Editing a nanobody against a halobacterial output domain

The target is a Halobacterial output domain-containing protein from Natrialbaceae.

Target sequence: MNTEHLEYEWSETPPSIAIIEAIASLENCPSTELGPTHGIVLSDTIDPEALDRLVTTGESVSVAFSVGEYDVKLTEKMLLVRDT

Starting nanobody sequence: EVQLVESGGRLVRTGGSLRLSCAASGLTVEYQIMSWFRQAPGKEREVVADITGSSGRTWHADFVKGRFTISRDNAKNTVYLQMNSLKPEDTAVYYCARKLSPSGTGPSHWGQGTQVTVSS

Here is the predicted structure of the unmutated complex.
């Protein structure tokens, strides 16, 4: 089970971008290949703009969901991605 | 306050080896994207290697692949660059850096740099 745990400043990095890049790193591919090659498209699961607004502007917000075979959790400054 | 302090740069002969260290404070290296960059005289800074997050996944630029290895000691909050089979073209100031994303814009924090000089 592969797990990635990173600290972010959500005011400097959009949560949606962080998720895509972390998954791409775990897949060992460019982020542009996640959709075409791996069938991983964030917008199929959650509205990226709404996610970014919620996490970036909210206080003490925690969000959890799945994208493809990955479980994703966002907190105030942490991204956790786990391969199921 | 985040501080990144590089050490270990010196003059070495072609074919030699050297290990650089980056002692960090104000952040936990295990949860960051930590990188080594270098800047040769008259050139722009270029990324050499990354080590990422709790997974510890690494990436190395093609021009150093097989010769340089990024690593870290999380207990010491320190990042390393092992440099083997050094060439004159590796002569540069080497910088430890913290990136905000793997493929994004430049790092958020930089060290002061350590000079590596490889003589023929």
């Amino acid at each position: 089970m592969n797990t990635e745990h990173l600290e972010y400043e959500w005011s400097e990095t959009p949560p949606s971008i962080a998720i895509i890049e972390a998954i791409a790193s775990l897949e060992n591919c460019p982020s542009t290949e996640l959709g075409p090659t791996h069938g991983i498209v964030l917008s199929d699961t959650i509205d990226p703009e709404a996610l970014d607004r919620l996490v970036t502007t909210g206080e003490s917000v925690s969000v959890a969901f799945s994208v493809g075979e990955y479980d994703v959790k966002l907190t105030e400054k942490m991204l956790l991605v786990r391969d199921t | 306050e985040v501080q990144l302090v590089e050490s270990g740069g010196r003059l070495v002969r072609t074919g030699g080896s050297l290990r650089l260290s980056c002692a960090a404070s104000g952040l936990t290296v295990e949860y960051q994207i930590m990188s080594w960059f270098r800047q040769a005289p008259g050139k722009e800074r270029e990324v050499v290697a990354d080590i990422t997050g709790s997974s510890g996944r690494t990436w190395h630029a093609d021009f150093v692949k097989g010769r340089f290895t990024i690593s870290r000691d999380n207990a010491k909050n320190t990042v390393y660059l092992q440099m083997n089979s050094l060439k004159p073209e590796d002569t540069a100031v080497y910088y430890c850096a913290r990136k905000l994303s793997p493929s994004g814009t430049g790092p958020s924090h930089w060290g002061q740099g350590t000079q590596v000089t490889v003589s023929s």

All structures and binding outcomes here are computed, not measured.

Round 1 makes the edit Y31->M in the binder's CDR1, with residues numbered sequentially along each chain. Y31 rests against target H5, E7 and M78, and its backbone hydrogen-bonds to that of E7. The edit renders the binder far less sticky in the prediction. No reliable pose emerges, but a flexible methionine may be a poor substitute for a broad ring lying on the target's strand. The starting design remains the current lead.

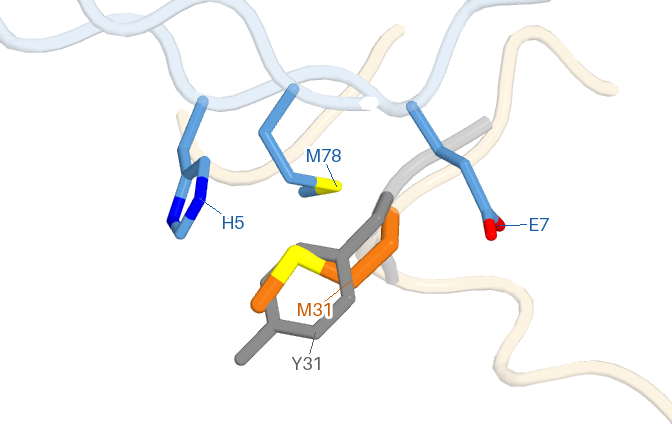
Binder edit Y31->M, with the old side chain gray, the new one orange, and target H5, E7 and M78 blue. In every panel, a dashed line is a polar contact in that particular model; the text goes by what most predictions agree on, which may be fewer bonds.

Round 2 tries R57->K in CDR2. R57 lies against the target's helical S25 and L26 and hydrogen-bonds to the S25 backbone. Should the binder carry this edit, its predicted affinity holds about steady. K57 still touches both residues and bonds to target N28 instead, so one long, positive side chain seems able to replace the other. The edit is not kept.

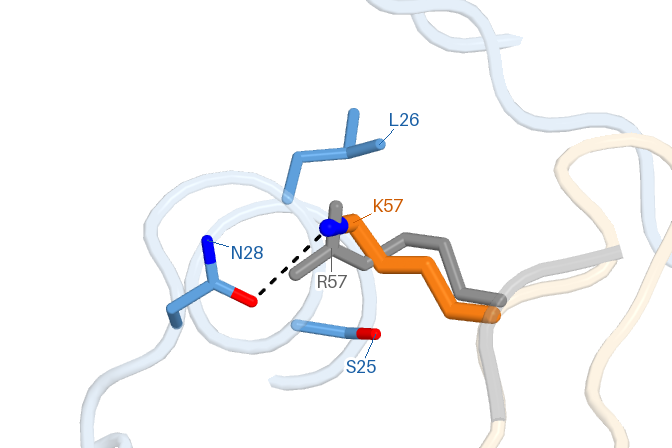
Binder edit R57->K beside target S25, L26 and N28.

Round 3 tries S101->F in CDR3, where the serine only grazes target E21. The computed effect on binding is favorable. F101 settles against target T13 and the helical I17, A18 and E21, probably covering nonpolar surface that serine cannot reach. Nearby, binder R98 gains a hydrogen bond to the target's E7 backbone, while binder Q32 loses its bond to E7. Binder L100 leaves target E12 to lie against Y8 and bond to it through its own backbone. This variant becomes the current lead.

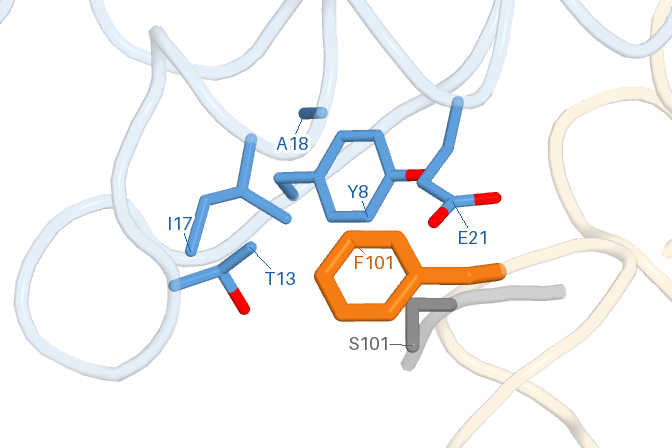
Binder edit S101->F among target Y8, T13, I17, A18 and E21.

Round 4 makes T52->R in CDR2. In the current lead, T52 just brushes target E4. If the edit is applied, binding is expected to go down sharply. R52 hydrogen-bonds to target S25, but the binder shifts and its P102 loses contact with target E21. The long arginine may be hard to accommodate alongside binder R57, which already engages S25.

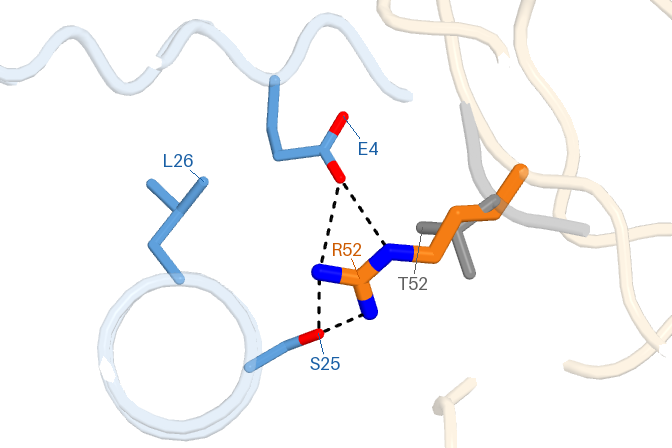
Binder edit T52->R near target E4, S25 and L26.

Round 5 tries R57->P, replacing an arginine that now hydrogen-bonds to both the backbone and side chain of target S25. Set against the current lead, the variant is far inferior in predicted binding. It cannot be placed on the target with confidence. Proline cannot donate those hydrogen bonds and restricts the backbone, either of which could matter.

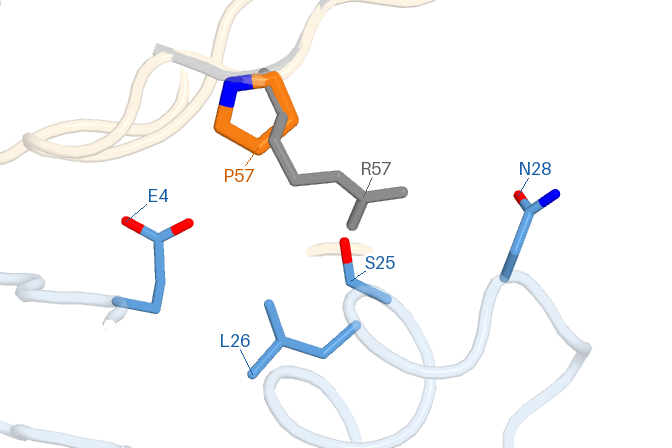
Binder edit R57->P, laid onto the earlier design's pose, with target E4, S25, L26 and N28.

Round 6 makes S55->N in CDR2. S55 hydrogen-bonds to target E4 through both its backbone and its hydroxyl. The edit leaves the modelled binder less sticky toward the target. N55 bonds to the backbone of target T3 instead, and neighboring binder S54 loses its own backbone bond to E4. The short serine appears to suit the geometry around this glutamate better than a longer amide.

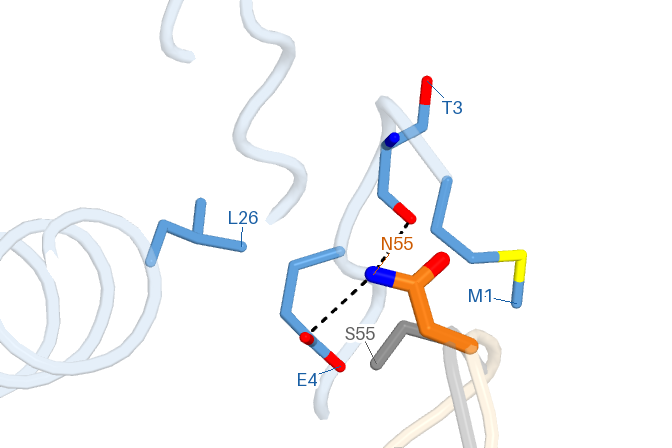
Binder edit S55->N with target M1, T3, E4 and L26.

Round 7 combines S55->F/L100->Q. Binder S55 bonds to target E4, while binder L100 rests on target Y8 and bonds to it through its backbone. Should the binder carry both edits, its computed affinity falls steeply. F55 keeps the backbone bond and touches target N2, T3, E4 and L26, but has no hydroxyl to offer. Q100 gives up Y8 for a hydrogen bond to target T13. Either loss could be responsible, and the pair does not separate them.

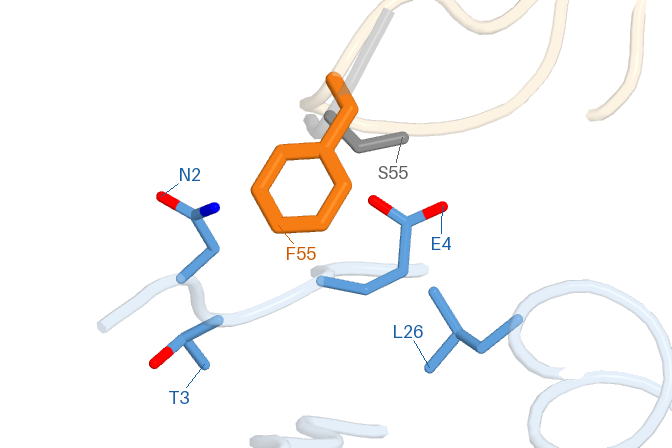
Binder edit S55->F beside target N2, T3, E4 and L26.

Round 8 tries R57->K/T105->S. Binder R57 bonds to target S25, whereas T105, in CDR3, has no lasting contact with the target. The predicted verdict is essentially no effect. K57 bonds to the target's S25 backbone and to N28, and S105 remains unengaged. Both edits preserve the side chain's general character, which probably explains the tolerance. Neither is carried forward.

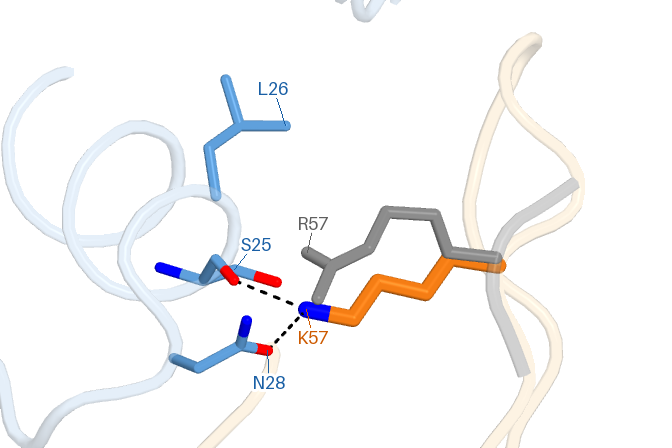
Binder edit R57->K with target S25, L26 and N28.

Round 9 makes Y31->D/P102->N. Binder Y31 lies along target H5, L6 and E7, and binder P102 sits against target E21 and S25. If these edits are applied, predicted binding goes down a long way. There is no dependable pose to inspect. Aspartate removes the ring and may be repelled by target E7, while asparagine may loosen CDR3, but their shares of the loss are unknown.

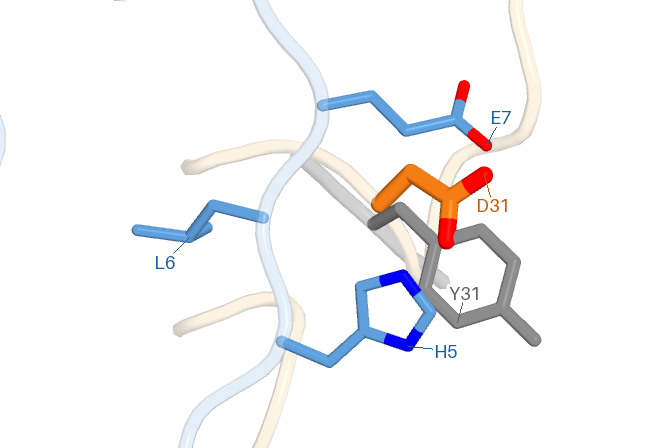
Binder edit Y31->D, laid onto the earlier design's pose, with target H5, L6 and E7.

Round 10 tries R57->Y, again replacing the arginine bonded to target S25. Compared with the current lead, this variant's modelled binding is far inferior. Y57 finds no stable partner on the target, and the binder moves. Taken with the lysine and proline variants, this suggests that the position needs a flexible, positive hydrogen-bond donor that can reach the end of the target's helix.

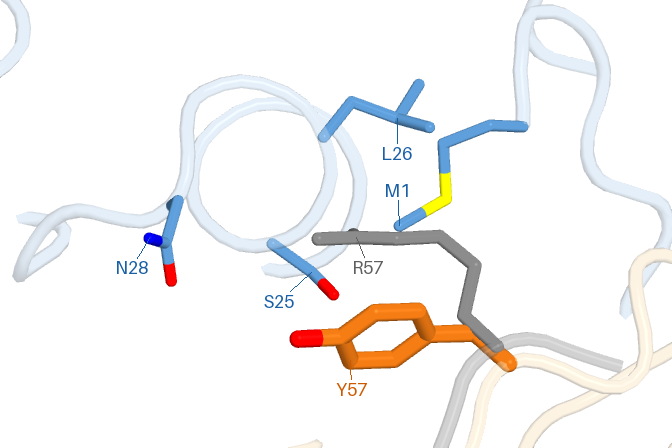
Binder edit R57->Y with target M1, S25, L26 and N28.

Round 11 combines T52->R/R57->K. Binder T52 lightly touches target E4, and binder R57 bonds to target S25. Together the edits render the binder stickier in the prediction. R52 takes over bonding to S25, while K57 leans on target L26 and bonds to N28. Binder S54 gains a hydrogen bond to target E4, although binder P102 and S103 lose their contacts with the helix.

Alone, T52->R is predicted to be very harmful and R57->K neutral, so the benefit belongs to the pair. A plausible reading is that two arginines compete for S25, whereas arginine and lysine divide the site between them. This variant, which retains F101, becomes the current lead.

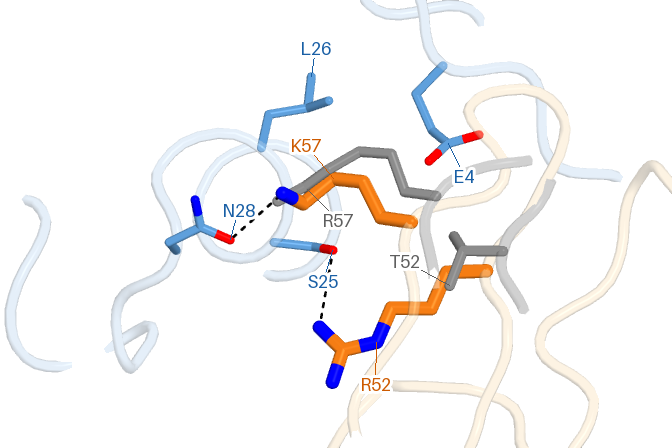
Binder edits T52->R/R57->K with target E4, S25, L26 and N28.

Round 12 makes I33->V in CDR1, where the isoleucine only skims target L6 and Y8. Should the binder carry this edit, its affinity is expected to fall. V33 keeps just the faint contact with L6. Binder S54 loses a hydrogen bond to target E4, while binder S103 regains one to E21. The extra carbon of isoleucine may help position the surrounding loops, though such light contacts leave the reason uncertain.

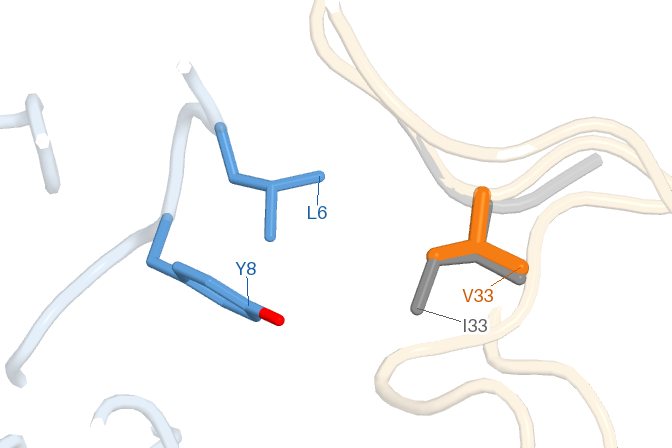
Binder edit I33->V near target L6 and Y8.

Round 13 tries I33->V/F101->S. Binder I33 skims target L6 and Y8, and binder F101 is nestled among target Y8, T13, I17, A18 and E21. The computed effect is strongly unfavorable. V33 and S101 make only glancing contact with L6 and T13, respectively. Binder R52, R98 and L100 also lose their hydrogen bonds to target S25, E7 and Y8. The drop is larger than with I33->V alone, which points to a cost for removing the ring.

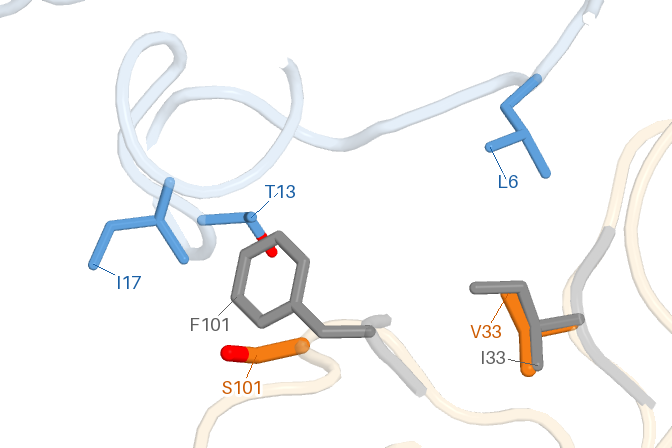
Binder edits I33->V/F101->S, with the old binder laid onto the new pose, beside target L6, T13 and I17.

Round 14 makes F101->S by itself, taking the ring out of that same patch between target Y8 and the helix. If this edit is applied, modelled binding goes down sharply. S101 scarcely reaches target E21, binder R98 loses its bond to the E7 backbone, and binder L100 lets go of Y8. Renewed contacts from binder P102 and S103 to E21 do not compensate. The phenylalanine seems both to fill the patch and to hold its neighbors in place.

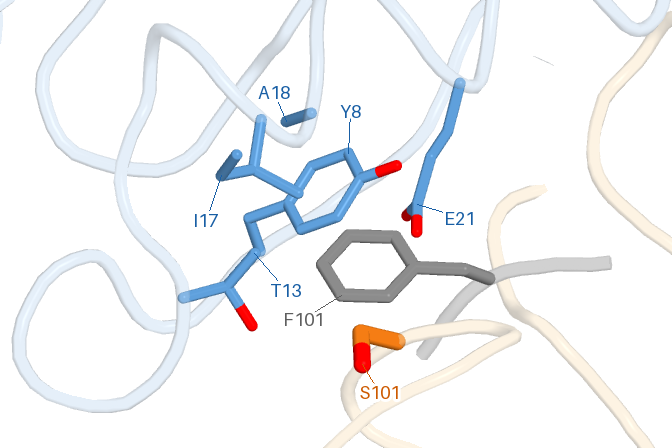
Binder edit F101->S among target Y8, T13, I17, A18 and E21.

Round 15 tries P107->A at a CDR3 position with no consistent target contact. Set against the current lead, the variant proves far inferior in predicted binding, and its placement is uncertain. Contacts do not explain this result. Because proline limits backbone motion, it may help CDR3 hold a shape that presents other residues to the target.

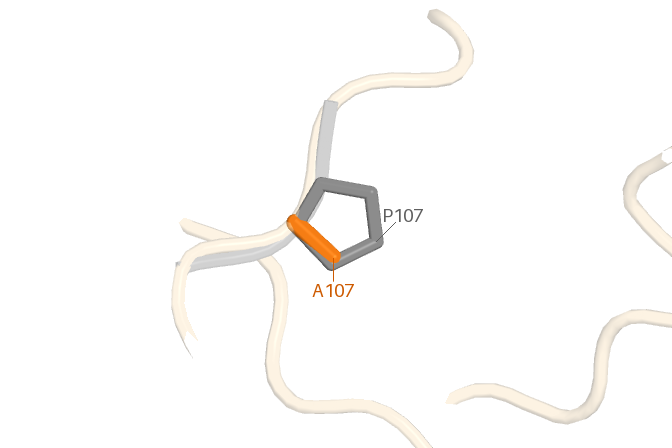
Binder edit P107->A, laid onto the earlier design's pose, with no target residue close enough to be drawn.

Round 16 combines I33->V/P107->A, changing one binder residue that brushes target L6 and Y8 and another that stays off the interface. The pair is predicted to render the binder far less sticky, and no trustworthy pose results. Each edit is unfavorable alone, and there is no sign that either rescues the other, perhaps because both weaken support for the loops.

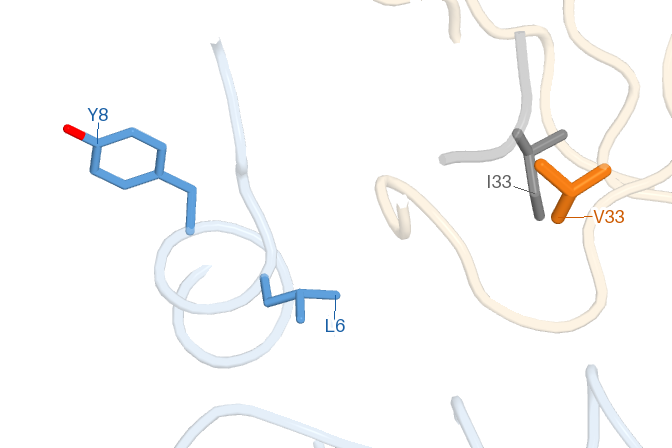
Binder edit I33->V with target L6 and Y8.

Round 17 makes L100->F in CDR3. The leucine lies against target Y8 and hydrogen-bonds to it through its backbone. Should the binder carry this edit, its computed affinity falls a long way. F100 keeps both interactions and also touches target E12. Elsewhere, however, binder Y31 loses contact with target L6, and binder S54 and R98 lose hydrogen bonds to target E4 and E7. The larger ring may disturb the fit along the target's strand, at a cost greater than its local gain.

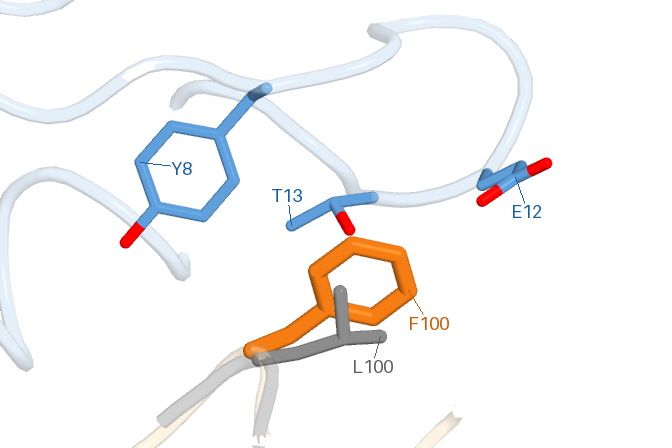
Binder edit L100->F beside target Y8, E12 and T13.

The best design overall is the one from round 11, carrying T52->R/R57->K/S101->F. Its predicted binding is far better than that of the start, and its interface is modelled with moderate confidence.

Final nanobody sequence: EVQLVESGGRLVRTGGSLRLSCAASGLTVEYQIMSWFRQAPGKEREVVADIRGSSGKTWHADFVKGRFTISRDNAKNTVYLQMNSLKPEDTAVYYCARKLFPSGTGPSHWGQGTQVTVSS

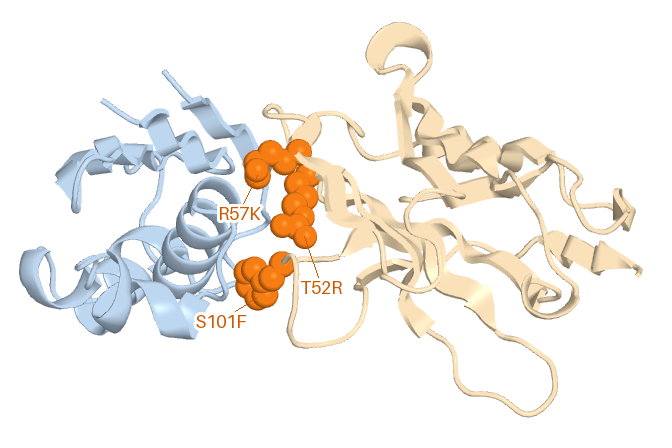
The whole final complex, with the target pale blue, the binder pale orange, and side chains that differ from the start as orange spheres.

The predictions favor a binder that engages both the target's N-terminal strand and its nearby helix. Along the strand, they favor the aromatic Y31 of the binder over target H5, L6 and E7, and the small hydroxyl side chains of binder S54 and S55 at target E4. In CDR3, they favor a large hydrophobic ring at 101 to cover target Y8, T13, I17, A18 and E21, with leucine at 100 against Y8. Binder R98, though never edited, adds a hydrogen bond to the target's E7 backbone and a salt bridge with E12. At the end of the helix, the preference is for a matched pair of flexible, positive side chains: binder R52 for target S25, and binder K57 for target L26 and N28.

On the binder, the predictions argue against arginine at both 52 and 57, proline or tyrosine at 57, methionine at 31, asparagine at 55, phenylalanine at 100 and serine at 101. They also favor keeping I33 and P107, which touch the target little or not at all but may support the loops that do.